Client: The target is glycine cleavage system H protein: MTTYYTKEHEWLRVDGDVATVGITAHAAEELGEIVFFEVTAQGAIKQGDSAAVVESVKAASDIYAPVNGEVVEANPALADDPSLINSAPEADGWMFTMRLADAAQLDDLLDAEAYKALIG

The starting binder is a nanobody: EVQLVESGGGLVQAGGSLGLSCSASGLTVSTNTMGWYRQAPGKQREFVARILGSGRLSYADTVKGRFTISRDNAKNTVYLQMNSLKPEDTAVYYCSSQRGISPEYWGQGTLVTVSS

Folding the sequences together gives this model.
Amino acid sequence: MTTYYTKEHEWLRVDGDVATVGITAHAAEELGEIVFFEVTAQGAIKQGDSAAVVESVKAASDIYAPVNGEVVEANPALADDPSLINSAPEADGWMFTMRLADAAQLDDLLDAEAYKALIG
Amino acid sequence: EVQLVESGGGLVQAGGSLGLSCSASGLTVSTNTMGWYRQAPGKQREFVARILGSGRLSYADTVKGRFTISRDNAKNTVYLQMNSLKPEDTAVYYCSSQRGISPEYWGQGTLVTVSS
């Protein structure tokens, strides 16, 4: 199981051909208190397409697909309590799962050290 | 190279209307979060309106009901329709784009002056 990151502050945790996606603690802190979350993609998605939206009291953002694939499941806990993204962004605050279409695209992504360097 | 070019600013009387445009190149308006911000003299730049790649809209409370953000994906252009303008709306208006949680690219700005 390997975790990858994007420059848009998504994390992708890969286990075989299925991955879990969310946003980093850094992104959750910058957004502030999250009050709304919705997975907007259904089925097939391409790398860089908007797959979900998140809104806080002060900002709103698309959540982009880190790689090509297919959305499998949205985290049902976020419908009732989107603030899980703030309290556990890289754990219970996961946003959706997806099946990978092109594992070579993982080479485009950052590892933990490169992401840590990105955010300083 | 990403470029955002605002147009449509000018002088308008209070109660009037004005439409702003933002032409984008080097990015696709339909997949980016596009926004309008404004900066009055001596003040910090503030959020006005946002349209997400998904189409979800957000507005600052001070402009809700008066301003409308929209986009034309075929022209790769974002618009801000401003109605019922007030002197407090006087500012330089900036178009922005982002793919993350905060704006990454900015236009040059277009001045809107609302006279009383």

How does it sit?

Consultant: Structures and outcomes here are computed, not measured, with each effect judged by a predicted interface score. Numbering is sequential along each chain, not an antibody scheme.

The binder's CDR2 lies against target strands: R50 meets A60, L52 covers V53 and A60 through D62, and R56 forms a salt bridge with E55. The backbones of binder G53 and S54 hydrogen-bond to target D62. In CDR1, T33 also bonds to that aspartate, and T31's backbone to target Y64. In CDR3, R99 reaches target E8, G48 and Y64, while I101 rests on the target's helical A27, E30 and L31. This design is the initial reference.

Client: What does L to F at binder position 52 do?

Consultant: It is about level by the score, so the reference stays. The ring keeps leucine's contacts and adds target E55, while binder Q98 gains a hydrogen bond to the target's A60 backbone. The site seems to accommodate either hydrophobic side chain.

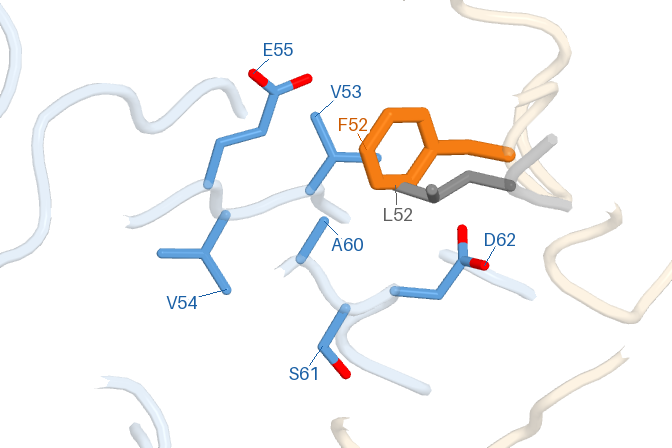
L to F at position 52, old side chain gray and new orange, with target residues including V53, E55 and D62 in blue. Here and below, any dashes link polar atoms that lie close in one sampled model; the text goes by what most predictions agree on, which may be fewer bonds.

Client: And R to N at position 99 with I to N at 101?

Consultant: That variant is far inferior by the score, with no reliable placement on the target. Asparagine lacks arginine's reach and charge, and is a polar substitute for isoleucine against target A27 and L31. Either replacement could be responsible.

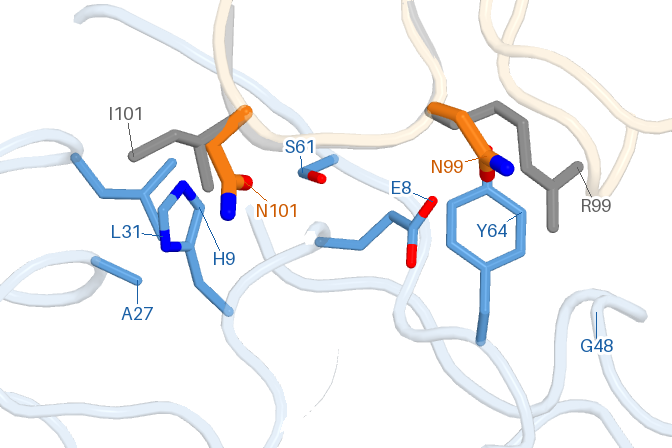
Asparagines at 99 and 101, overlaid on the reference pose near target E8, L31 and Y64.

Client: What about R to S at position 50 and R to K at 56?

Consultant: By the score, the pair is inferior. Lysine preserves the salt bridge to target E55 and the packing on F36 and V53, but serine only grazes target A60. Binder T31 also loses its backbone bond. The shortened side chain at 50 is a plausible, unisolated cause.

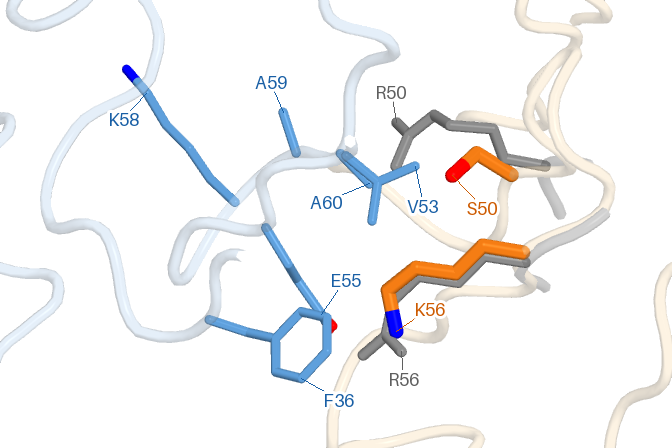
R to S at 50 and R to K at 56, with target F36, E55 and A60.

Client: How does S to I at position 58 fare?

Consultant: It is inferior by the score. Both side chains merely brush target E55 and A60, so the contacts leave the drop unexplained.

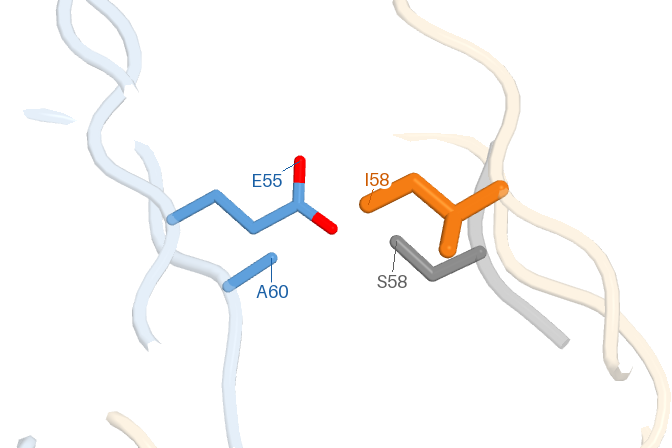
S to I at 58, beside target E55 and A60.

Client: Suppose the replacement is R to T at position 99.

Consultant: The score rates it far inferior, and the predicted arrangement becomes uncertain. Arginine pairs with target E8, hydrogen-bonds to the G48 backbone and lies against Y64. Threonine is probably too short to span these partners, and this replacement alone is enough to unsettle the complex.

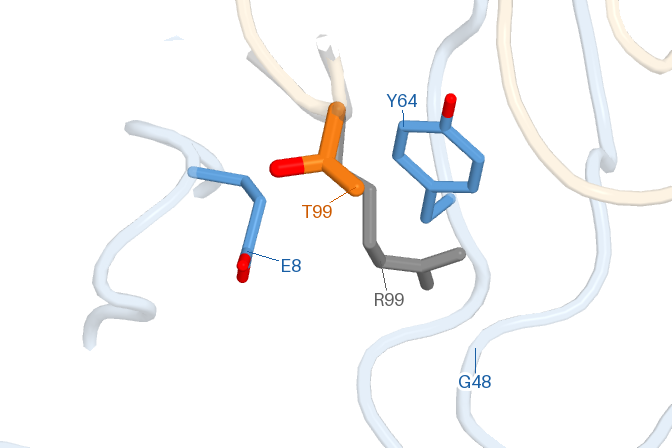
R to T at 99, with target E8, G48 and Y64.

Client: And R to L at position 50?

Consultant: The score is essentially unchanged, and the reference stands. Leucine retains target A60 and adds A59. Binder S54 and S58 gain hydrogen bonds to target D62 and E55 respectively, while binder T31 loses its own. Positive charge appears dispensable at 50.

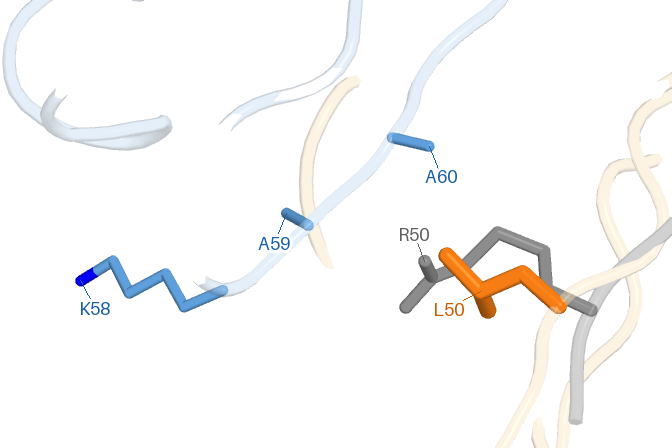
R to L at 50, near target K58, A59 and A60.

Client: What comes of G to Y at position 53, S to L at 54 and R to D at 99?

Consultant: Together they are far inferior by the score, leaving no dependable docking. Aspartate puts negative charge where arginine meets target E8, and the larger residues could crowd the backbone bonds to target D62. Their shares cannot be separated.

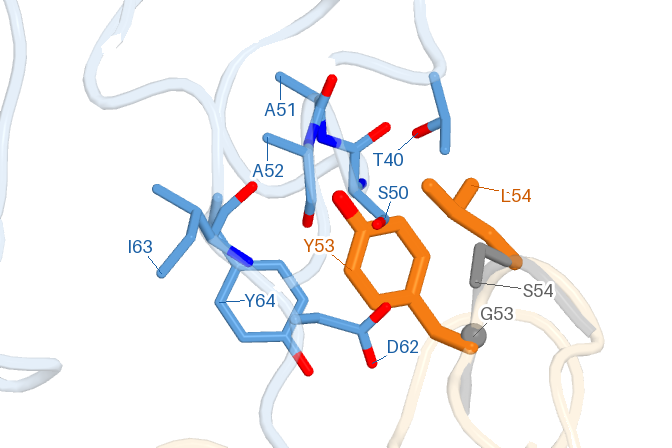
G to Y at 53 and S to L at 54, overlaid on the reference pose near target T40 and D62.

Client: How about R to M at position 56, R to Y at 99 and G to R at 100?

Consultant: This variant is far inferior by the score, and its position is unresolved. The charges pairing with target E55 and E8 disappear, and a long side chain replaces the glycine whose backbone bonds to target S61. Arginine next door evidently fails to rescue this combination.

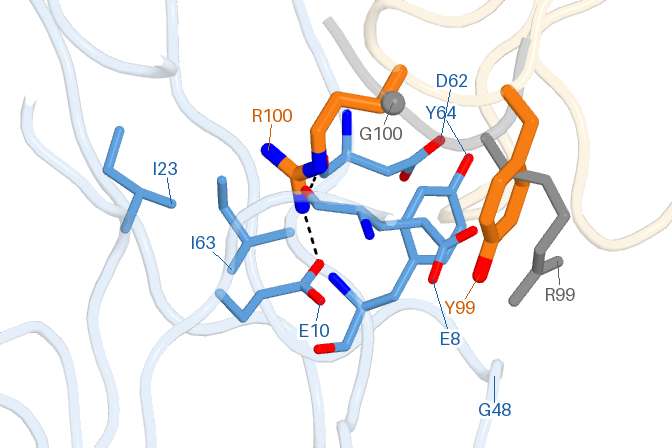
R to Y at 99 and G to R at 100, with target E8, G48 and Y64.

Client: What happens with Q to L at position 98?

Consultant: It proves far inferior by the score, with no trustworthy pose. Glutamine only skims target A60 and Y64, so lost contacts hardly account for this. Perhaps a polar residue here supports the shape of CDR3.

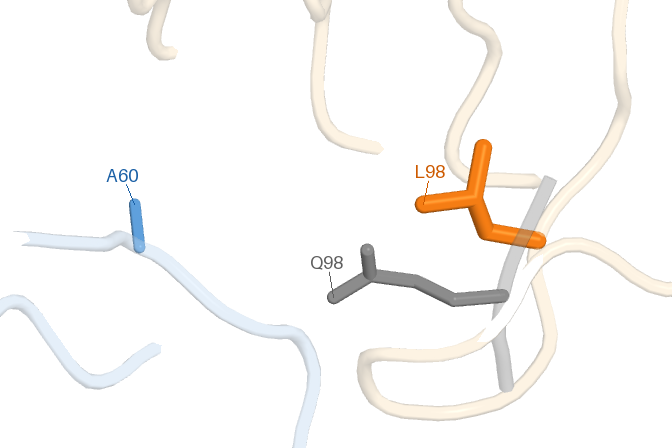
Q to L at 98, beside target A60.

Client: And N to Y at position 32, T to A at 33 and L to F at 52?

Consultant: The combination is inferior by the score. Alanine cannot keep threonine's hydrogen bond to target D62, which tyrosine barely reaches. Binder R56 gains a salt bridge to target E38, but binder I101 slips off A27. Since F52 alone is neutral, suspicion falls on the CDR1 replacements.

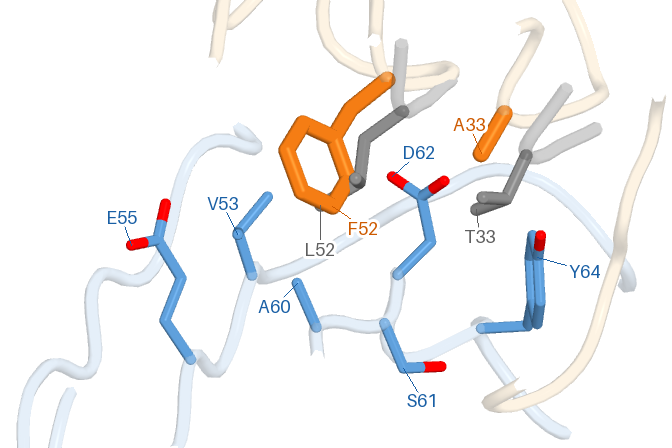
T to A at 33 and L to F at 52, with target V53, D62 and Y64.

Client: What of T to M at position 31 with R to I at 50?

Consultant: The score ranks them inferior. Isoleucine still sits against target A60, whereas methionine loses the backbone bond to target Y64. That bond also vanishes in the neutral L50 variant, so its loss may not be the whole explanation.

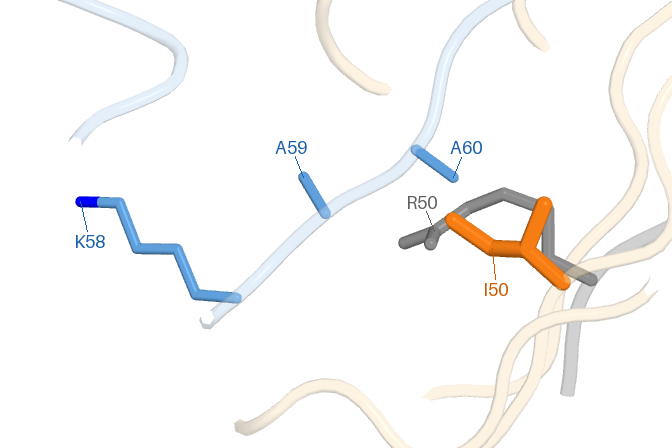
R to I at 50, near target A59 and A60.

Client: How does I to F at position 101 turn out?

Consultant: It is superior by the score and becomes the reference. Phenylalanine keeps target A27 and L31, gives up E30, and reaches H9 and S61. The broader ring probably fills the space between the target's helix and strands more fully.

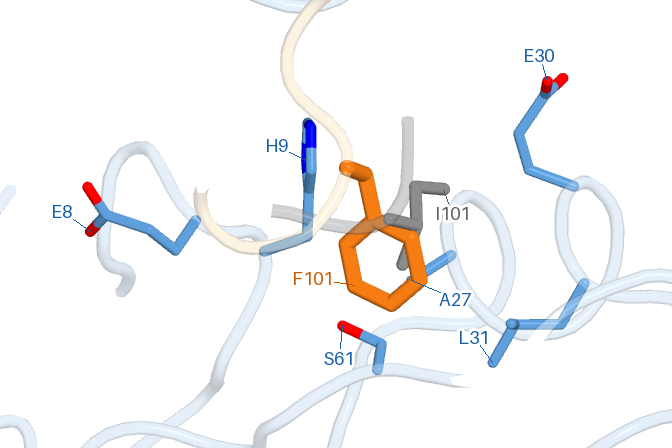
I to F at 101, among target H9, A27, L31 and S61.

Client: And T to V at position 31 with F to Y at 101?

Consultant: That pair is inferior by the score. Valine keeps the backbone bond to target Y64, and tyrosine has the same partners as phenylalanine, so the contacts offer no explanation. Burying tyrosine's hydroxyl might be costly, but valine could equally contribute.

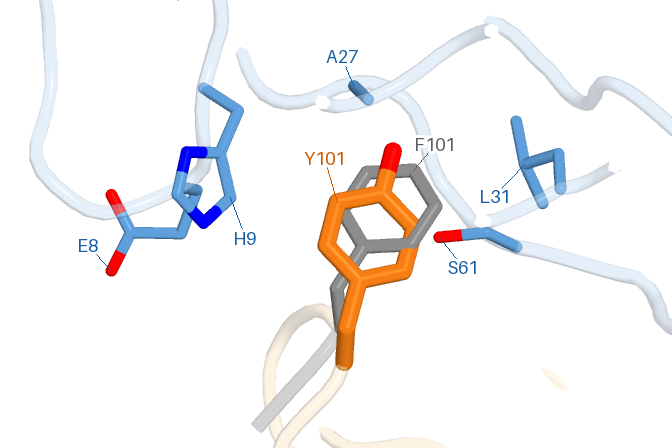
F to Y at 101, with target H9, A27 and L31.

Client: What about G to A at position 53, S to A at 54 and Q to R at 98?

Consultant: The score finds this variant superior, and all three replacements carry forward. Both backbone bonds to target D62 persist. Binder A53 now packs against that aspartate as binder L52 leaves it, and A54 retains target T40. Position 98 has no stable contact before or after. Alanines may steady the CDR2 turn, though no replacement earns individual credit.

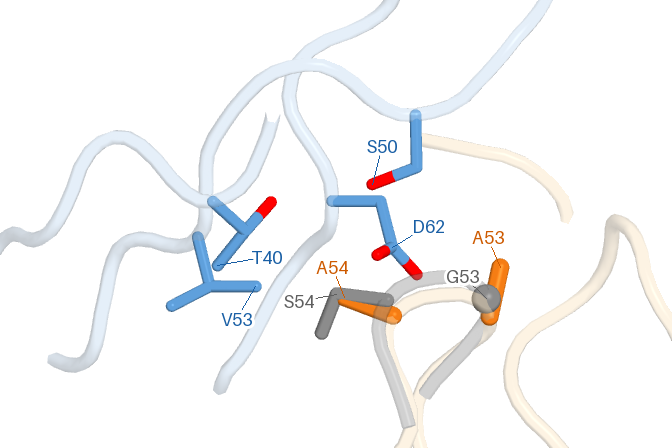
G to A at 53 and S to A at 54, near target T40 and D62.

Client: Suppose we take A to G at position 54, S to D at 58 and R to L at 99.

Consultant: The result is far inferior by the score, with no convincing placement. In this reference, binder R99 engages target G48 and Y64 without the E8 salt bridge, and leucine cannot supply its hydrogen bond. Glycine may also loosen the turn, and aspartate could repel target E55.

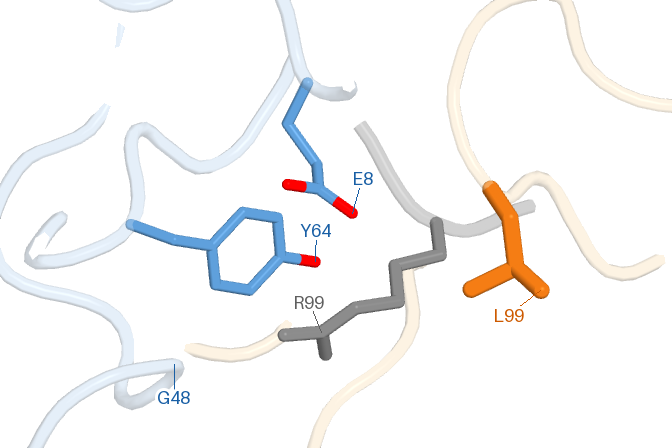
R to L at 99, overlaid on the reference pose near target E8, G48 and Y64.

Client: And T to W at position 31 with R to F at 99?

Consultant: By the score it is far inferior, and the docking is indeterminate. Phenylalanine might pack on target Y64 but cannot donate arginine's hydrogen bond to G48. Tryptophan also adds bulk where threonine's backbone meets Y64, so blame remains uncertain.

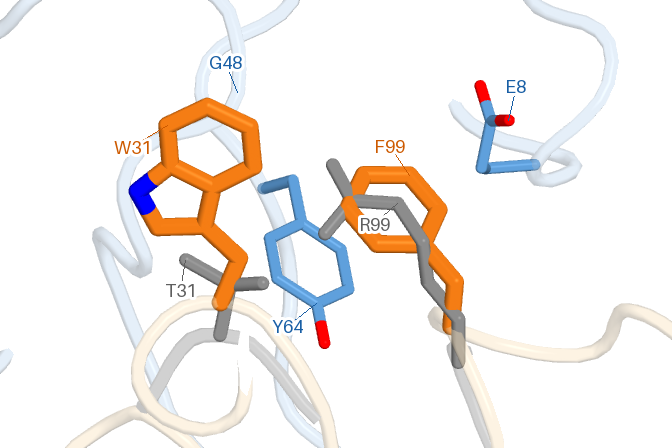
T to W at 31 and R to F at 99, with target G48 and Y64.

Client: What do L to I at position 57 and S to G at 102 give?

Consultant: They are superior by the score and enter the reference. Neither position holds a steady target contact, before or after. However, binder R98 gains a salt bridge to target E30, and binder F101 now packs against that glutamate too. Glycine may let CDR3 settle closer, though its effect is not separated from isoleucine's.

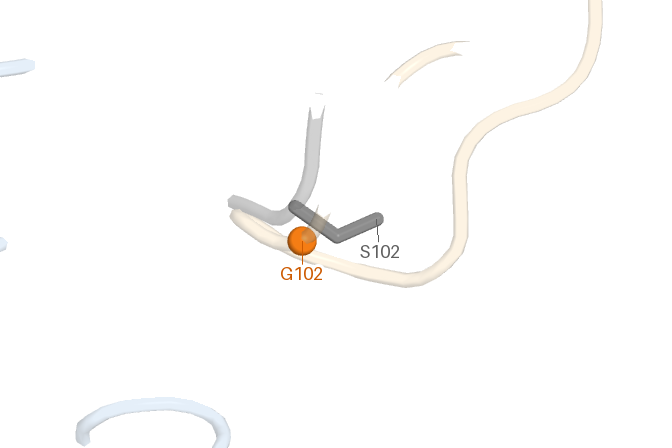
S to G at 102, with no target residue near enough to draw.

Client: Which design is best overall?

Consultant: That latest reference, far superior to the start by the score, with a confidently predicted interface. It carries A53, A54, I57, R98, F101 and G102.

Its sequence is: EVQLVESGGGLVQAGGSLGLSCSASGLTVSTNTMGWYRQAPGKQREFVARILAAGRISYADTVKGRFTISRDNAKNTVYLQMNSLKPEDTAVYYCSSRRGFGPEYWGQGTLVTVSS

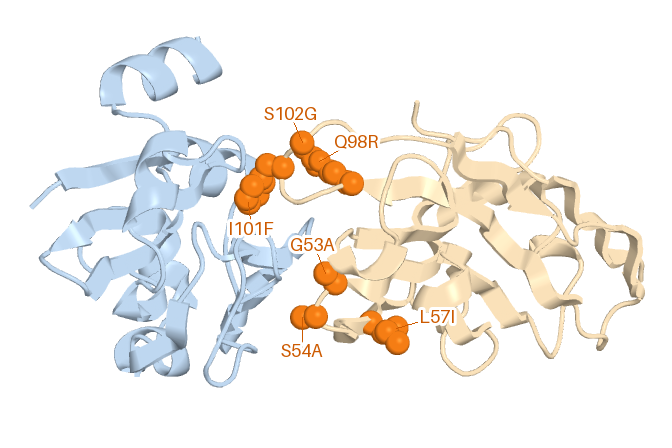
The final complex, target pale blue and binder pale orange, with side chains that differ from the start as orange spheres.

Client: So what does this target want from a binder?

Consultant: The predictions favor arginine at binder position 99, against target G48 and Y64; every variant replacing it loses a reliable pose. They favor phenylalanine at 101, between target H9, A27, L31 and S61. Arginine at 98 supplies a partner for target E30 in the design that has glycine at 102.

In CDR2, they favor leucine or phenylalanine at 52, small residues at 53 and 54 with backbones bonded to target D62, and positive charge at 56 facing target E55. Arginine or leucine serves at 50, over target A60. The backbones of binder T31 and G100 hold target Y64 in the final model.

The predictions argue against replacing R99, against leucine at 98 and against isoleucine at 58. Bulky CDR1 residues, serine at 50 and tyrosine at 101 also warrant caution, although each appears only alongside other replacements.